Side chains at the interface of a minibinder and an ABM domain protein

The starting design is a 78-residue minibinder that lies against the beta sheet of an ABM domain-containing protein from Novosphingobium, touching it mainly with its first strand and second helix.

Target sequence: MAIGGLVRLVPKPGAEAELLERVRDIVEDVRGEPGNVVAYVLRDDANPDDVLMFELFADDAAIAAHRAAPHSHEKGPKIAALLAKPMESQFVETRESLG

Starting binder sequence: QKLVRLSLLDPDFKVTIELERDPDGEMIVRVFSKNFPRLLRRLRDFDLDFDEEEDGGEPSVRMRLADFARFLRRVLRR

Computed backbone of the complex, before any changes:
Amino acid sequence: MAIGGLVRLVPKPGAEAELLERVRDIVEDVRGEPGNVVAYVLRDDANPDDVLMFELFADDAAIAAHRAAPHSHEKGPKIAALLAKPMESQFVETRESLG
Amino acid sequence: QKLVRLSLLDPDFKVTIELERDPDGEMIVRVFSKNFPRLLRRLRDFDLDFDEEEDGGEPSVRMRLADFARFLRRVLRR
């Protein structure tokens, strides 16, 4: 069973380009996690300055490892500082293992 | 229920997706592409389950989120 979904990141005015750059950077780290199934950056066409991360993980242990990863602690606060509001999760699970 | 319409920011394979939750709670993805025949060839090459649809005259592929994630792993990581 893969777990995850979409996370919406809304940048502060003027932080749009830096947010995208930092999210693209951390997504490469996330893709390197053993329990990560996929990680991609998406654009919401209705809100083109927003950055979305589409992420799926193999199970709950993989999500826990993701939250504890060094890149999450090192890069996460810098991303959070660029946000106009807290991250929003829009989807949270699938019911099927992705192998 | 359609939730969002999103574009992948991958230069090697540009698609637009719409995410929705069906009445049973299953996450569904509709995939659009300006090169729709190439999208279909890729999906068939990987033997993924999908349905072809036409949404307001625009062709699309409907598939489960799990199958779309498998597609992304196979096509965009090559």

Binder Ser7 and Leu9 form backbone hydrogen bonds with target Arg43 and Val41, while binder Leu6 and Leu8 rest against target Leu42. From the helix, binder Leu65 meets target Phe54, Leu72 meets target Tyr40, and Arg64 and Arg70 form salt bridges with target Glu96.

Every structure here is predicted, and every effect is a computed judgment of the interface rather than a measurement. All changes are in the binder. Each mutant is made from and compared with the current lead, initially the starting design.

The first mutant, Leu3His with Arg73Pro, ranks lower. Loop residue Leu3 has no lasting contact, but Arg73 lies against target Val37 and Val38 and hydrogen bonds to the backbone of target Leu98. Proline cannot supply that bond and may distort the helix. The mutant cannot be placed reliably on the target, so its new contacts are unknown.

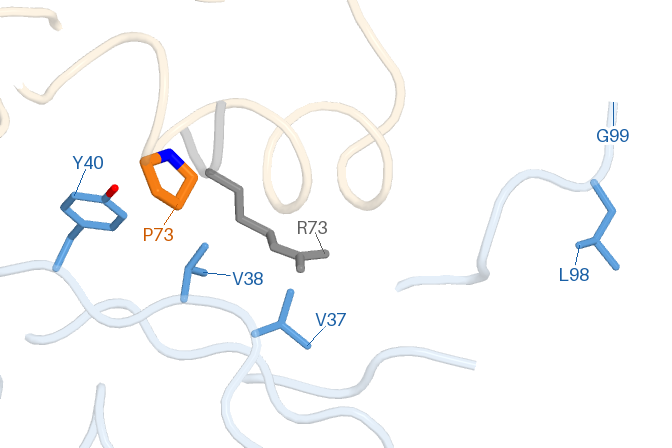
Arg73Pro near target Val37, Val38 and Leu98, with the old side chain gray, the new one orange and target residues blue. Only one of the repeated predictions is pictured each time, with dashes for its possible hydrogen bonds; the discussion ignores those that don't recur across predictions.

Together, Arg5Asn, Leu72Phe and Arg77Glu are predicted to diminish binding. The two loop arginines only graze the target, whereas Leu72 meets target Tyr40 through both close contact and a backbone hydrogen bond. A rigid ring might crowd that spot, though with an uncertain placement and simultaneous changes the cause stays open.

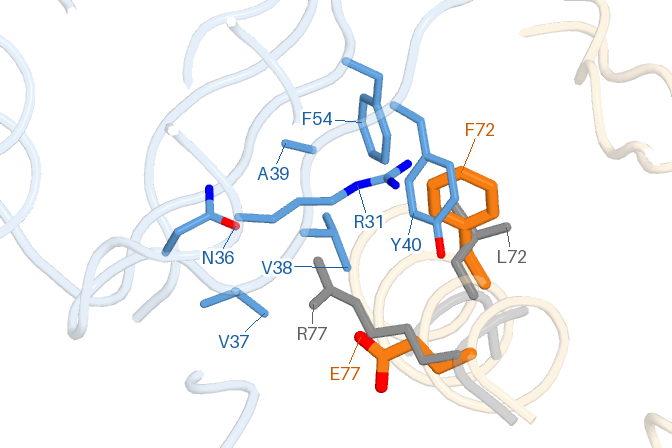
Leu72Phe and Arg77Glu overlaid on the earlier pose, near target Arg31, Val38 and Tyr40.

Combining Leu8Lys, Leu72Phe and Arg73Tyr gives a lower rank and no dependable model of the complex. Lysine brings a charge to the first strand where leucine covers target Leu42, and the helix acquires adjacent rings where it faces target Val37, Val38 and Tyr40. Either could be costly.

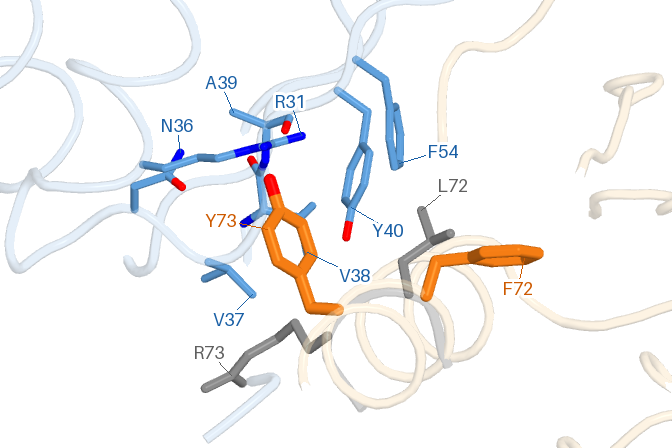
Arg73Tyr and Leu72Phe overlaid on the earlier pose, near target Val37, Val38 and Tyr40.

Leu8Gln with Arg77Tyr ranks below the current lead. Arg77 only brushes target Tyr40, so suspicion falls on the replacement of Leu8: a polar amide is a poor partner for the hydrocarbon of target Leu42. No trustworthy placement emerges to support that reading.

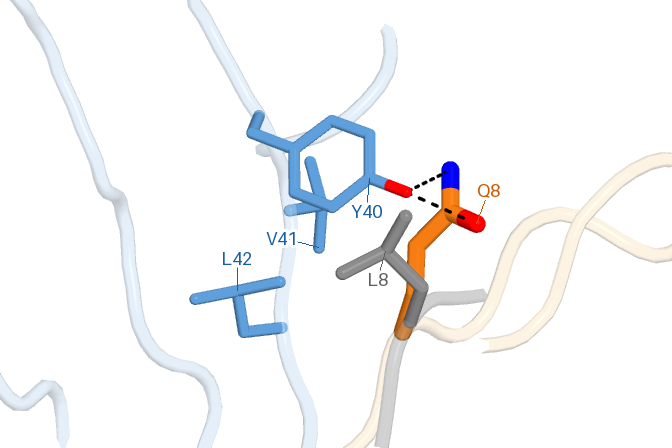
Leu8Gln beside target Tyr40, Val41 and Leu42.

The pair Leu6Lys and Arg77Phe is predicted to diminish binding. Binder Leu6 nestles among target Leu6, Leu42, Asp44 and Leu52, while Arg77 is peripheral. Lysine might pair with the aspartate, but burying its charge among leucines would probably cost more. The mutant's position on the target is unresolved.

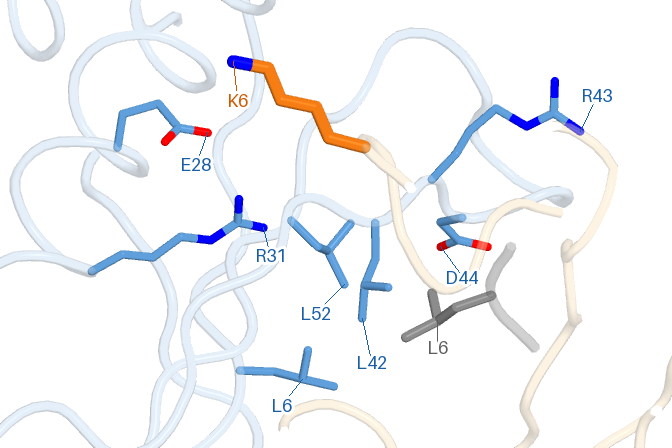
Leu6Lys overlaid on the earlier pose, among target Leu6, Leu42, Asp44 and Leu52.

With Arg21Asn and Ala69Arg, the design ranks lower. Arg21, in the second strand, skims target Phe91 and Glu93, and helical Ala69 skims target Val38, Leu56 and Leu98. A long, charged arginine may not fit that hydrophobic space, although there is no reliable complex to inspect.

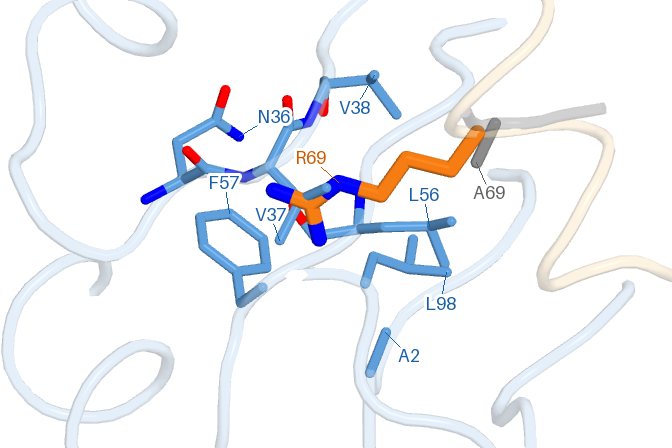
Ala69Arg overlaid on the earlier pose, near target Val38, Leu56 and Leu98.

Next come Leu9Trp and Arg73Phe, which are predicted to diminish binding and leave the placement uncertain. Leu9, in the loop after the first strand, lies along target Val41, Leu42 and Arg43, where tryptophan may be too bulky. Phenylalanine also cannot reproduce the hydrogen bond from Arg73 to target Leu98.

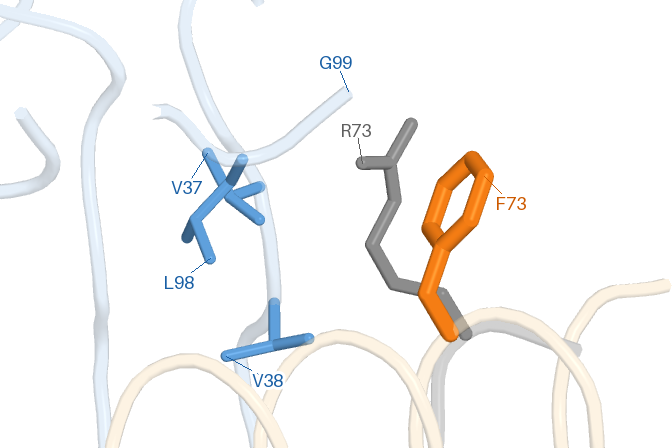
Arg73Phe near target Val37, Val38 and Leu98.

Leu72Trp, made alone, ranks lower. The leucine's contact with target Tyr40 gives way to a complex that cannot be modelled with confidence. Here the effect belongs to one position, and it suggests that a larger hydrophobic side chain need not be a better one where helix meets sheet.

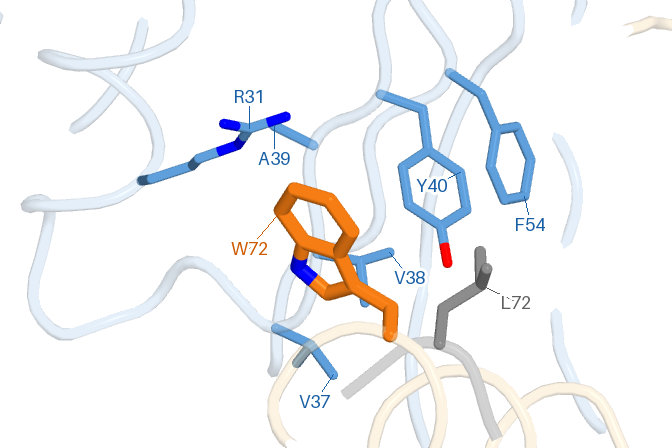
Leu72Trp near target Val38, Tyr40 and Phe54.

A mutant carrying Leu9Phe and Leu65Phe is predicted to diminish binding. Rings replace the leucine beside target Val41 and the helical leucine against target Phe54 and Thr94. Both sites stay hydrophobic, so shape may matter, but without a dependable placement neither change can be singled out.

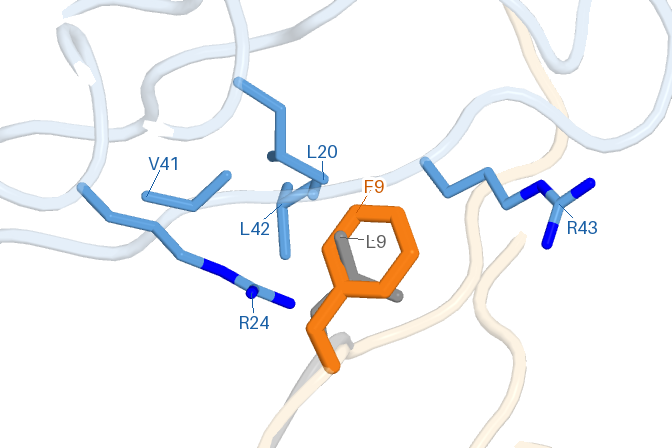
Leu9Phe near target Arg24, Val41 and Leu42.

Leu3Ile with Leu19Thr ranks beneath the current lead, and its position on the target is unclear. Leu3 has no regular partner, while Leu19 reaches from the second strand to target Leu6. Shorter, more polar threonine could leave that hydrophobic surface uncovered.

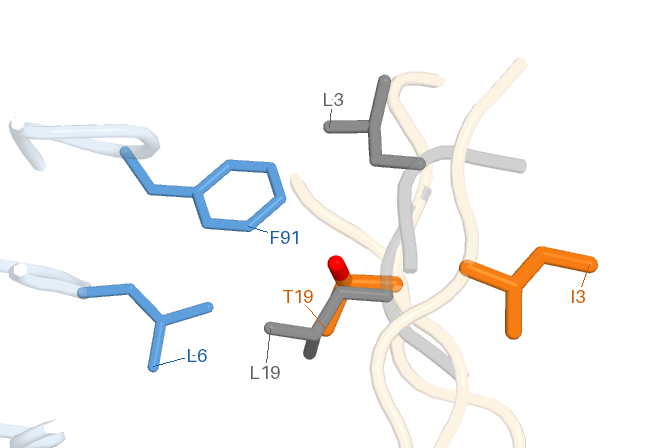
Leu19Thr and Leu3Ile overlaid on the earlier pose, near target Leu6 and Phe91.

The single change Leu9Glu is predicted to boost binding. Leucine lay along target Val41, Leu42 and Arg43, with a backbone hydrogen bond to the valine; glutamate instead forms a salt bridge with Arg24 on a target helix. That pairing probably explains the gain, and suggests why uncharged rings offered little here. Elsewhere, binder Ile17 reaches target Leu42, and binder Asp67 no longer sits near the like charge of target Glu96. This mutant becomes the current lead.

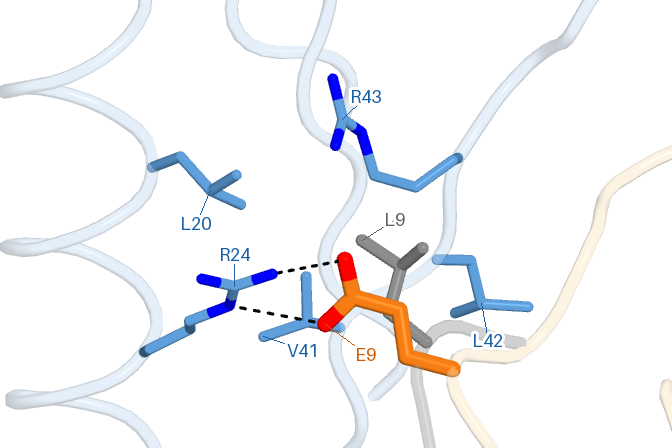
Leu9Glu near target Arg24, Val41 and Leu42.

Adding Leu3Tyr, Ile17Arg and Phe68Tyr makes the design rank far lower. In the current lead, the original residues touch target Phe91, Leu42 and Phe54, respectively. Each change brings a hydroxyl or a charge to a hydrophobic partner, which may explain why no convincing complex is found.

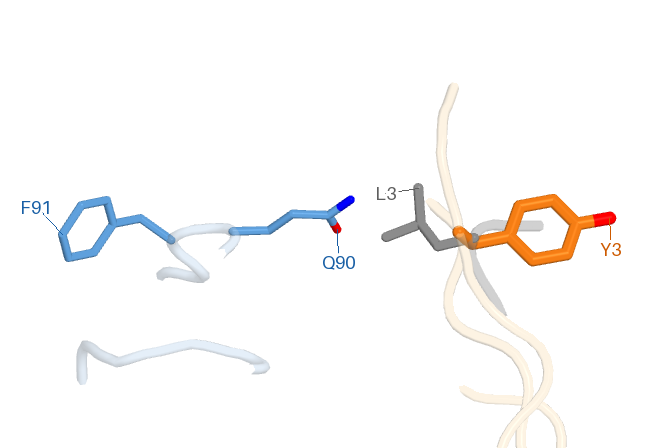
Leu3Tyr beside target Gln90 and Phe91.

Ala69Leu, Leu72Lys and Arg73Gln, all in the second helix, are predicted to diminish binding sharply. Leu72 now sits among target Val38, Tyr40 and Phe54, an unwelcoming place for a charge. The other changes add bulk near target Leu56 and alter the contact with target Val37 and Val38. The placement is unreliable, and the blame cannot be divided.

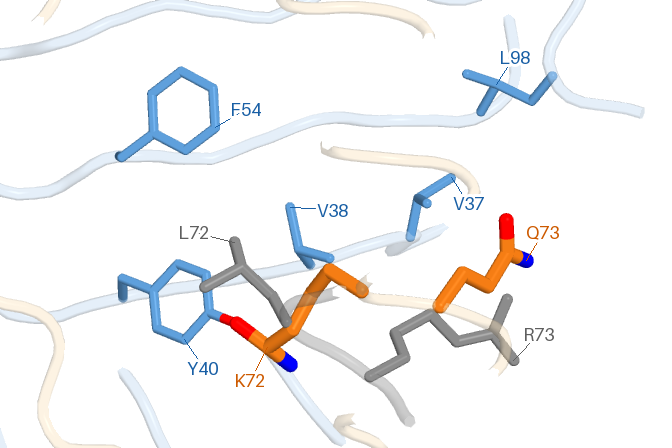
Leu72Lys and Arg73Gln near target Val37, Val38, Tyr40 and Phe54.

Leu65Phe with Leu76Gln ranks higher. Phe65 keeps the contact with target Phe54 and trades target Leu56 and Glu93 for Val92. In the loop after the helix, Leu76 hardly reached target Tyr40, but Gln76 lies against target Arg31, Val38 and Tyr40, hydrogen bonding to Arg31 and the backbone of target Ala39. An amide suits this role because it both donates and accepts hydrogen bonds.

Binder Glu9 also gains a backbone bond to target Val41, and binder Asp10 a salt bridge to target Arg31. Neither change can claim the gain alone, but Phe65, earlier part of a lower-ranked pair, is evidently tolerated in this setting. Both pass into the current lead.

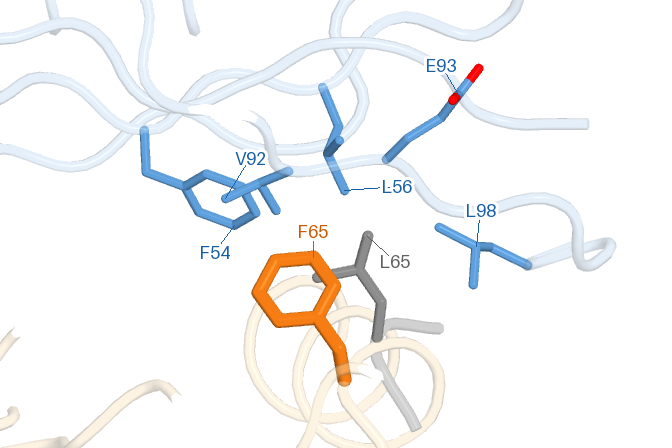
Leu65Phe near target Phe54, Leu56 and Val92.

Introducing Leu8Tyr and Ala66Leu is predicted to diminish binding greatly. Tyr8 touches target Tyr40 and Leu42 just as leucine did, and helical Leu66 contacts target Leu98, which alanine only grazed. However, binder Glu9 loses its backbone bond to target Val41, Asp10 its salt bridge to target Arg31, and Arg70 its contact with target Leu98. The added bulk may push these neighbours out of position.

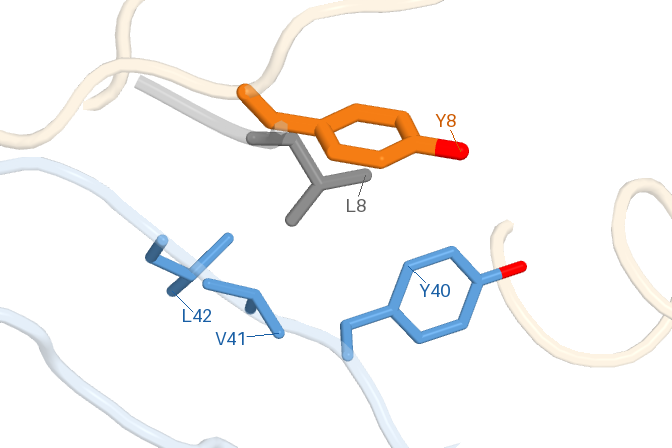
Leu8Tyr beside target Tyr40, Val41 and Leu42.

Gln1Gly with Leu8Ile ranks about level with the current lead, which is retained. The first residue stays clear of the target, and isoleucine preserves the contacts with target Tyr40 and Leu42. Matching leucine's size and hydrophobic character appears to be enough.

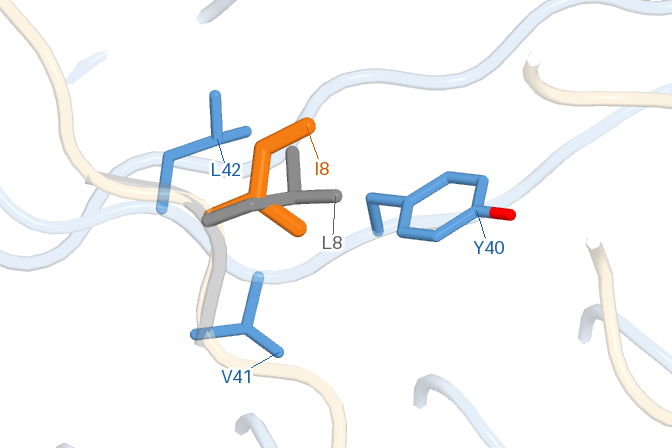
Leu8Ile beside target Tyr40, Val41 and Leu42.

The changes Asp10His and Arg73Ser are predicted to boost binding. In the loop, histidine gives up the salt bridge to target Arg31 and rests against target Tyr40. Serine replaces arginine's contacts with target Val37 and Leu98 by a hydrogen bond to the Val37 backbone, perhaps fitting more closely because it is short. Binder Gln76 moves its hydrogen bond from target Arg31 to Asn36. The contacts do not clearly explain the net gain. Both changes are carried forward.

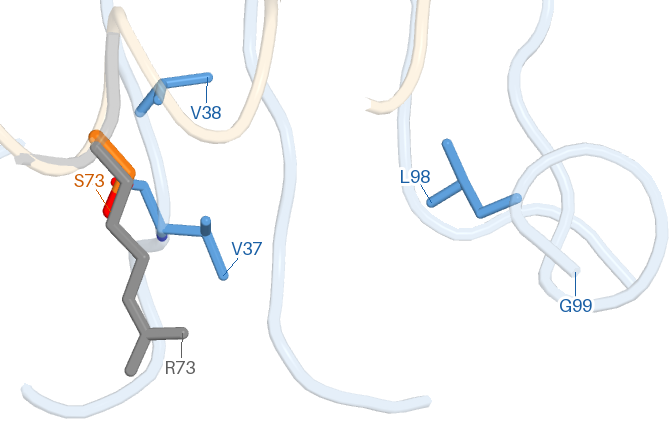
Arg73Ser near target Val37, Val38 and Leu98.

With Leu19Phe, Arg38Ala and Asp45Arg, the mutant ranks higher and becomes the current lead. Leu19 had only slight contact with target Leu6, whereas Phe19 spans target Leu6, Phe54 and Phe91. Binder positions 38 and 45, in the first helix, have no steady contact before or after, so the ring is the likeliest contributor, though it is not tested alone. Binder Phe68 now meets target Phe54, and Gln76 bonds to target Arg31 again, while His10 leaves target Tyr40.

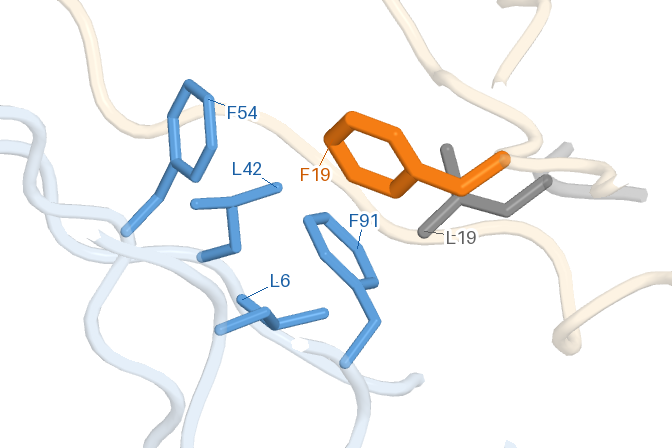
Leu19Phe among target Leu6, Leu42, Phe54 and Phe91.

This design is the best overall, ranking far above the start with a confidently predicted interface. It carries Leu9Glu, Asp10His, Leu19Phe, Arg38Ala, Asp45Arg, Leu65Phe, Arg73Ser and Leu76Gln.

Final binder sequence: QKLVRLSLEHPDFKVTIEFERDPDGEMIVRVFSKNFPALLRRLRRFDLDFDEEEDGGEPSVRMRFADFARFLSRVQRR

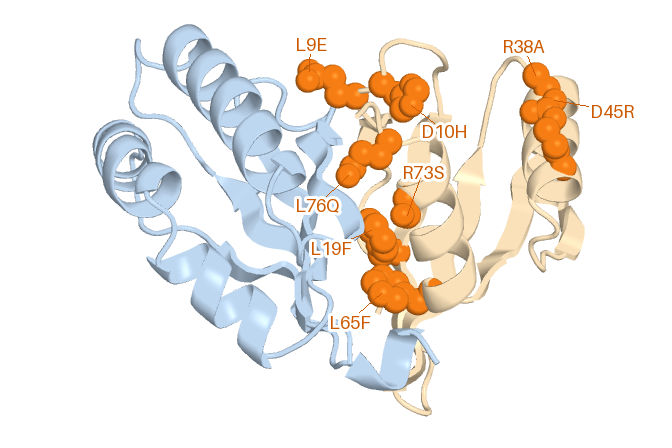
The final complex, with the target pale blue, the binder pale orange and side chains that differ from the start as orange spheres.

The predictions favor a hydrophobic centre fitted to the target's sheet. Binder Phe19, Phe65, Phe68 and Leu72 gather around target Phe54, with Leu72 also against target Tyr40, and binder Leu3 and Met27 help cover target Phe91. The first strand is best served by aliphatic side chains against target Leu42, leucine at position 6 and leucine or isoleucine at 8, while binder Ser7 and Glu9 pair with the backbone of target Arg43 and Val41.

Around that centre, the predictions favor polar groups with specific partners: glutamate at binder position 9 for target Arg24, glutamine at 76 for target Arg31 and the Ala39 backbone, and arginine at 21 for target Glu93. His10 and Ser73 are accepted, but neither keeps a steady contact in the final model.

The clearest thing to avoid is tryptophan at binder position 72. Evidence from combined changes also argues against charged or polar replacements at binder positions 6, 8, 17, 19, 68 and 72, rings at 8, 9, 72 and 73, proline at 73, and larger side chains at 66 and 69.